Designing a minibinder against a bacterial BRCT domain

This site on a bacterial BRCT domain-containing protein mixes acidic and basic side chains with nonpolar patches and exposed loop backbone. A binder has to cover the nonpolar surface while making up for the water it strips from nearby polar groups. All structures here are models, and computation rather than experiment decides whether a change strengthens, weakens or maintains binding.

Target sequence: MGEKIHYEMTGSPKEAGFNAKADLIKHLESFGYVKDDMSGEGYGVSPEKACDLLVTDSYDSKSSKMQKARKWGIRIVTYQDLLDELD

Starting binder sequence: EEEAARALLRIAEVVEREGPRAAAELIREFRDIAREVDEEKIRRLERAAERGDVADVLWWLKLIIRRELPGASEELRREVLEAIYRIRERLRRQ

Predicted starting complex, target first:
Amino acid sequence: MGEKIHYEMTGSPKEAGFNAKADLIKHLESFGYVKDDMSGEGYGVSPEKACDLLVTDSYDSKSSKMQKARKWGIRIVTYQDLLDELD
Amino acid sequence: EEEAARALLRIAEVVEREGPRAAAELIREFRDIAREVDEEKIRRLERAAERGDVADVLWWLKLIIRRELPGASEELRREVLEAIYRIRERLRRQ
């Protein structure tokens, strides 16, 4: 099995069917995804632990995490699109 | 798998040198070599390259080398990951 995938969240997973972020975090753990903070990305962090992905409720979100992801070249995906590609 | 991993390295190096759109042809050739890799992941990598989405290209490259090619040598897998991180570092500095 491969290495863990590190992701961060912004916005609400409610429209993707998860009323609590904790339920989604647990669901994603079964696929090898580990929730991490973007704030640690890029300094002192090994390549295996760097944030790989930001999950959002909208591609049009204006959150500060979205701005960082675009600036830093971190992949952005919606909750629904991520769930669809796990299948 | 060693052949497929070398092809991924060439793709990453073209992305680094010439940008993601320039890698699209190599990704199509990669499909013929990389029969052990999930075709849907290759398709997503190709489409990301075609639309110039560097973050998405780096994501699919990383996912493929980490989860689809475990039999490739550690050295070669490390080289692919290092290329990905060099590209990401360049983006961070802009």
């Amino acid at each position: 099995m491969g290495e863990k995938i590190h992701y961060e969240m912004t916005g609400s997973p409610k429209e993707a069917g998860f009323n609590a972020k904790a339920d989604l975090i647990k669901h994603l753990e079964s696929f090898g995804y580990v929730k991490d903070d973007m704030s640690g990305e890029g300094y002192g962090v090994s390549p295996e632990k760097a944030c790989d992905l930001l999950v959002t409720d909208s591609y049009d979100s204006k959150s500060s995490k979205m701005q960082k992801a675009r600036k830093w070249g971190i992949r952005i995906v919606t909750y629904q699109d991520l769930l669809d590609e796990l299948d | 798998e060693e052949e497929a991993a070398r092809a991924l390295l060439r793709i990453a190096e073209v992305v680094e040198r010439e940008g993601p759109r320039a890698a699209a042809e190599l990704i199509r050739e990669f499909r013929d070599i990389a029969r052990e890799v999930d075709e849907e992941k290759i398709r997503r990598l190709e489409r990301a390259a075609e639309r110039g989405d560097v973050a998405d290209v780096l994501w699919w490259l990383k996912l493929i080398i980490r989860r689809e090619l475990p039999g490739a040598s550690e050295e070669l897998r490390r080289e692919v990951l290092e290329a990905i991180y060099r590209i990401r570092e360049r983006l961070r500095r802009q």

The binder is a 94-residue helical protein that meets the target mainly through its fourth and fifth helices. Each trial makes one replacement in the working design, meaning the best design so far, and is compared with it.

L63F, in binder helix 4, leaves predicted binding about the same. Leucine packs against the target's strand residue I5, and phenylalanine does likewise. The larger ring appears to fit but finds no additional partner, and the working design keeps L63.

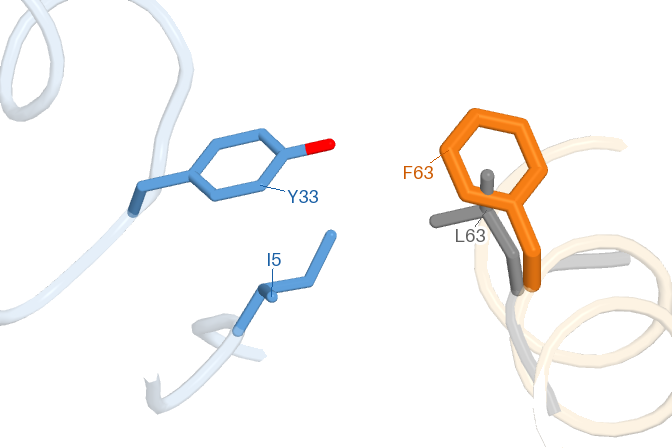
L63F near target I5 and Y33, with the old side chain gray, the new one orange and target residues blue. The close-ups each come from a single predicted structure, whose polar contacts are dashed; the description keeps to bonds found in a majority of the models.

W60L, also in helix 4, is strongly disfavored by the calculation. Tryptophan rests against target R75 and E85, whereas with leucine the binder has no reliably modelled placement. A broad aromatic face is a good partner for arginine's flat, charged end, and a small branched side chain probably cannot stand in for it.

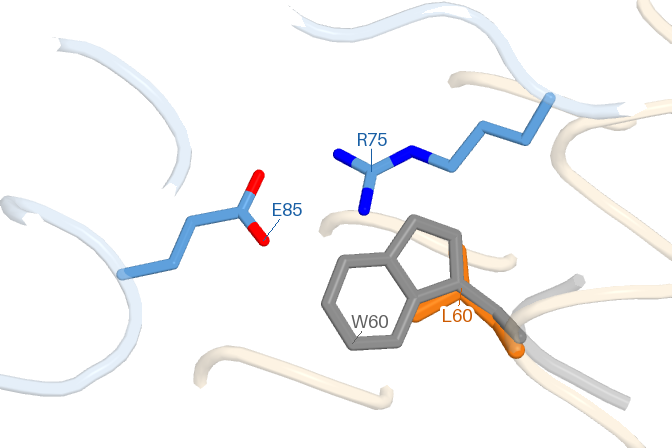
W60L beside target R75 and E85.

D56Q gives a poorer predicted binder. The aspartate, in helix 4, lies against target R75 and forms a salt bridge, a pairing of opposite charges, with it. The glutamine variant cannot be positioned with confidence. An amide can still hydrogen bond, so the missing negative charge is a plausible cause.

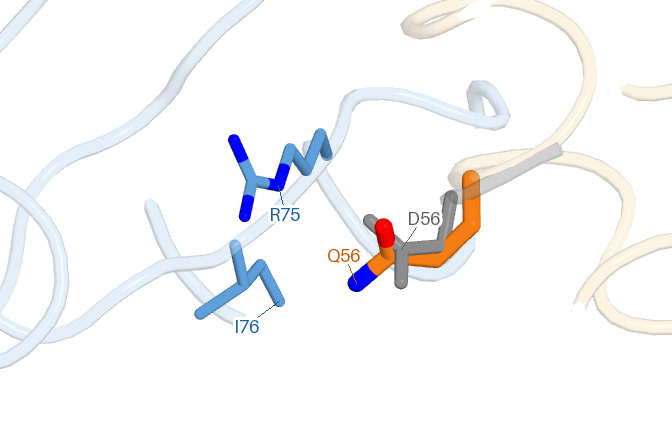
D56Q with target R75 and I76.

A55S scores below the working design. This helix 4 alanine sits against target loop residues G73 and I74, and with serine the modelled arrangement becomes uncertain. A hydroxyl pressed against the loop may lose its water without gaining a hydrogen bond.

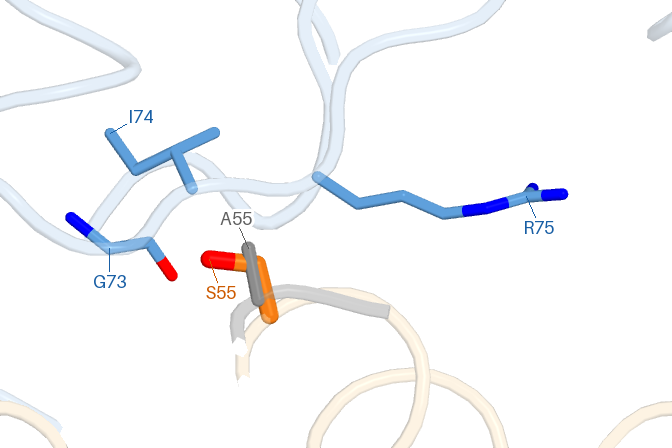
A55S next to target G73, I74 and R75.

D56E outperforms the working design in silico and is carried forward. Glutamate keeps both the packing and the salt bridge with target R75, so the contacts alone do not explain the gain. Its extra methylene may let the charges meet more comfortably. Glutamine has a similar length and fared worse, which suggests that reach helps only when the charge comes with it.

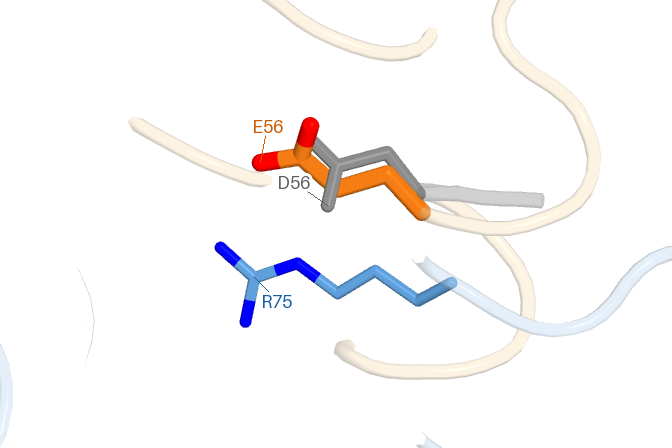
D56E beside target R75.

R66N makes little difference to the calculation and is not adopted. The helix 4 arginine packs on target E3 and pairs with its charge, while the shorter asparagine only grazes target G2 and E3. The bridge from binder E56 to target R75 also disappears. These losses leave the even outcome unexplained, and they caution against treating every modelled salt bridge as essential.

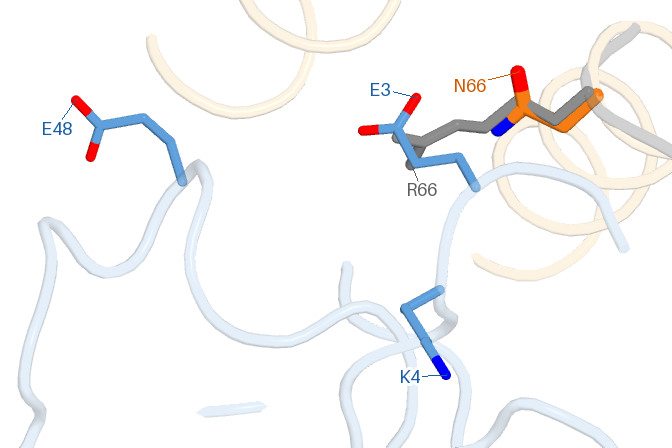
R66N with target E3, K4 and E48.

With L63N, the design scores below the working design. Leucine touches target I5 only lightly in the current model, but asparagine makes no lasting contact at all. Since phenylalanine was tolerated, the position seems to need nonpolar character more than one exact shape.

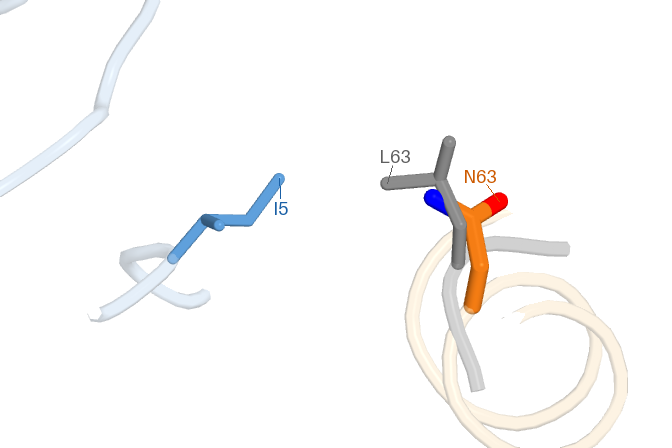
L63N near target I5.

A55L is a much poorer predicted binder. Alanine's fit against target G73 and I74 gives way to a complex with no dependable geometry. Leucine is nonpolar, so polarity cannot be the whole difficulty here. More likely the helix runs too close to the loop to admit a larger side chain.

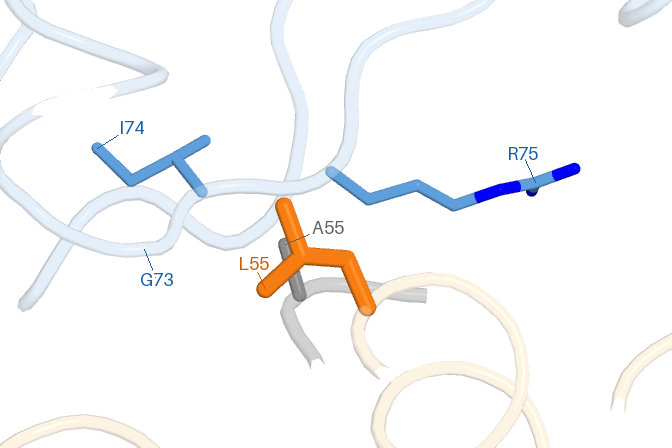
A55L next to target G73, I74 and R75.

E89H, in binder helix 5, scores level with the working design. Glutamate has no persistent target partner, and histidine merely brushes target E41. The position appears too peripheral for this exchange to matter, and E89 stays.

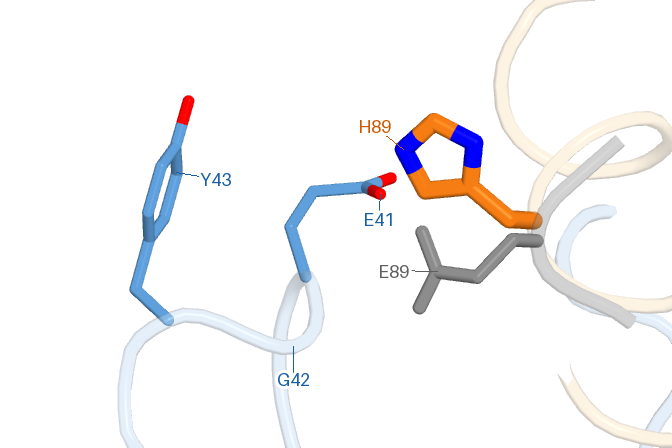
E89H with target E41, G42 and Y43.

The calculation heavily disfavors A55E. Where alanine nestles against target G73 and I74, glutamate leaves the binder without a credible placement, even with the positive target R75 nearby. Crowding would account for all three variants here: the small step to serine hurts, and the larger steps to leucine and glutamate hurt far more.

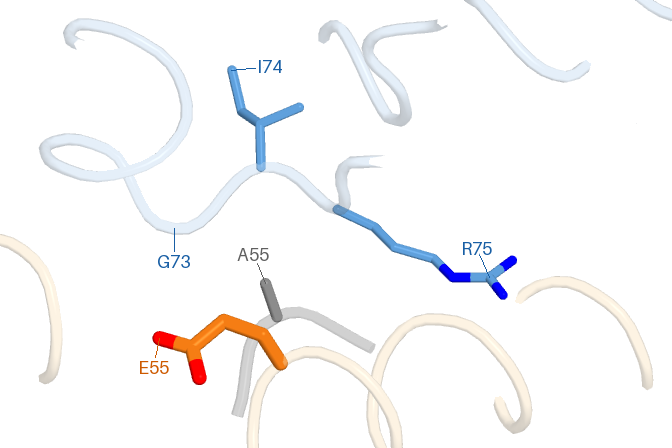
A55E next to target G73, I74 and R75.

W60Y underperforms in silico. Tryptophan spans target R75 and E85, but tyrosine keeps only a glancing contact with R75. Aromatic character alone is apparently not enough, and the breadth of the fused rings may be what reaches both residues.

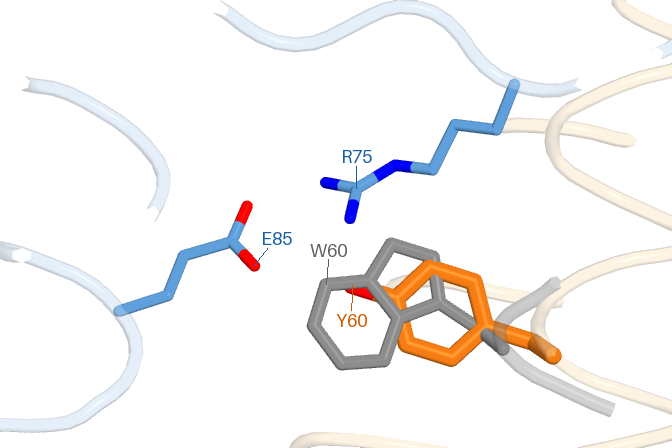
W60Y beside target R75 and E85.

R67M falls far below the working design in the calculation. This helix 4 arginine packs on target I5 and donates a hydrogen bond to the backbone of target F31. Methionine holds neither contact. Although long and flexible, it has no donor at its tip, which suggests that the backbone hydrogen bond also secures the side chain against I5.

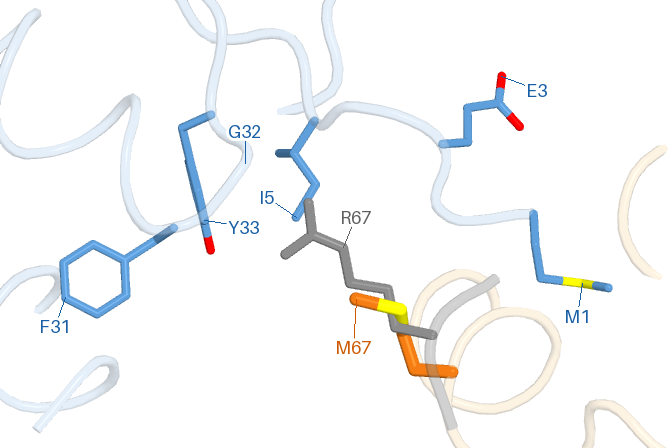
R67M among target M1, E3, I5, F31, G32 and Y33.

W60N is disfavored by the calculation. Asparagine gives up the packing on target R75 and E85. New contacts appear elsewhere, from binder R66 to the backbone of target E48, binder Y85 to target A50, and binder L91 to target W72, but they do not make up the difference. All three substitutes point to a need for tryptophan's broad surface, though size does not explain why leucine fares worse than asparagine.

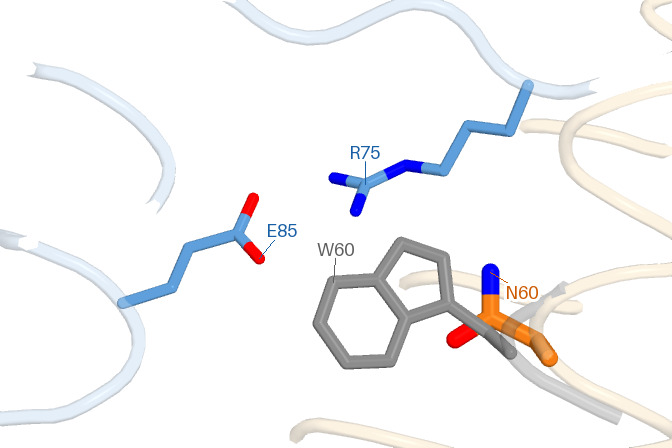
W60N beside target R75 and E85.

R88M, in helix 5, is a better predicted binder and becomes the working design. Arginine hydrogen bonds to the backbone of target C51 and forms a salt bridge with target D52. Methionine trades these for packing on target P47, while binder K62 stops packing on D52 but retains its salt bridge there. With D52 already paired, covering the nonpolar proline ring may be worth more than a further charge that must shed its water. The same exchange was costly at binder position 67, so its value depends on the surroundings.

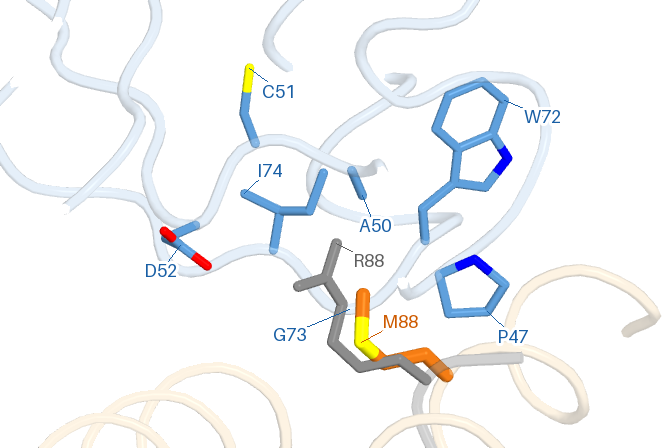
R88M among target P47, A50, C51, D52, W72, G73 and I74.

The calculation favors L91I, and this helix 5 replacement is kept. Leucine only skims target K71 and G73, whereas isoleucine packs on G73. Branching closer to the backbone may suit the shallow surface at a glycine. Elsewhere, binder R67 gains contact with target G2, binder R44 is no longer close to the like charge of target R75, and binder A55 loses contact with target I74. The benefit could therefore be spread across a small shift of the interface.

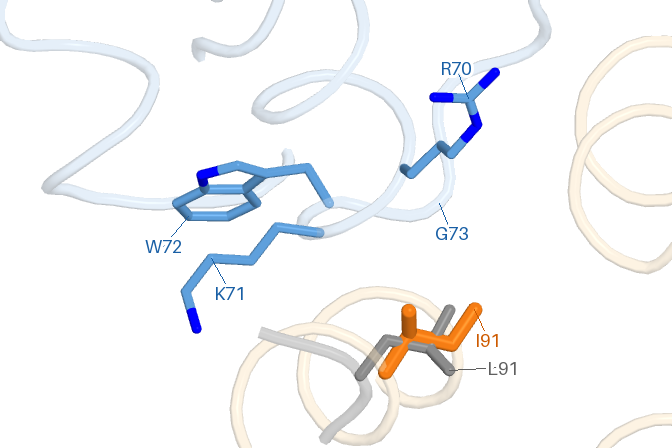
L91I with target R70, K71, W72 and G73.

K62R, in helix 4, scores below the working design. Lysine and arginine both form a salt bridge with target D52, so the contacts offer no explanation. Arginine's wider head may fit less well, a reminder that conserving charge need not conserve predicted binding.

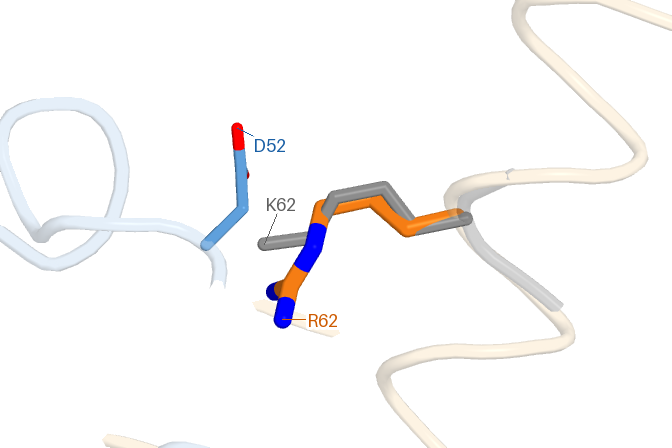
K62R beside target D52.

R66W underperforms by a wide margin in silico. In the working design, arginine packs on target E3 and now bridges to both E3 and target D52. Tryptophan instead lies on target G2, and binder R67 loses its own contact there. Asparagine was tolerated in an earlier design, so lost charge is probably not the whole cause. A bulky ring may intrude on the target's N-terminal loop and disturb R67.

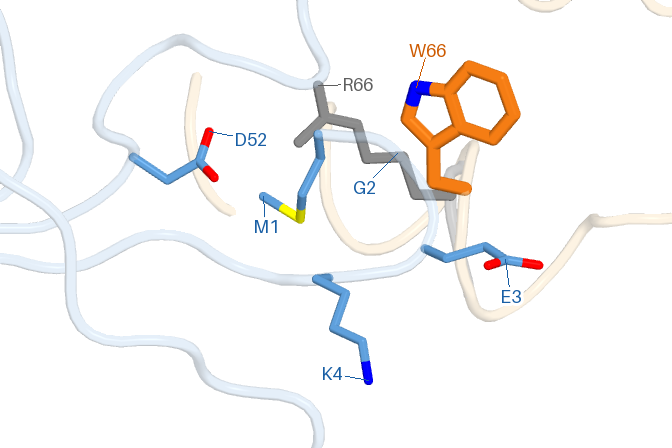
R66W among target M1, G2, E3, K4 and D52.

The best design overall carries D56E, R88M and L91I. It scores far above the starting design, and its interface is predicted with confidence.

Final binder sequence: EEEAARALLRIAEVVEREGPRAAAELIREFRDIAREVDEEKIRRLERAAERGDVAEVLWWLKLIIRRELPGASEELRREVLEAIYRIMERIRRQ

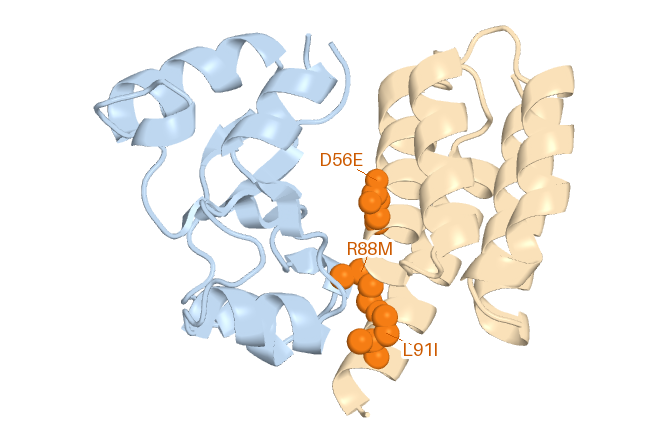
The final complex, with the target pale blue, the binder pale orange and side chains that differ from the start as orange spheres.

For this target, the predictions favor an interface built on binder helix 4. Binder W59 lies across target I5, Y33, D52, L53 and R75, making it central in the models, although no trial tests it. Position 60 prefers tryptophan near target R75 and E85, position 63 a nonpolar side chain against target I5, and position 55 a small alanine against target G73. Around these, the calculation favors glutamate at 56 for target R75, lysine at 62 for target D52, and arginine at 67 for the backbone around target F31. Binder R66 pairs with target E3 and D52 but seems less strictly required, and the untested binder R44 pairs with target E85.

On helix 5, the predictions favor nonpolar packing, with methionine at 88 on target P47 and isoleucine at 91 on target G73, alongside the untested binder Y85 and R92. They argue against enlarging binder position 55, shrinking 60, neutralizing 56, putting a small polar group at 63, widening 62 to arginine, placing a bulky ring at 66, or removing the hydrogen bond donor at 67.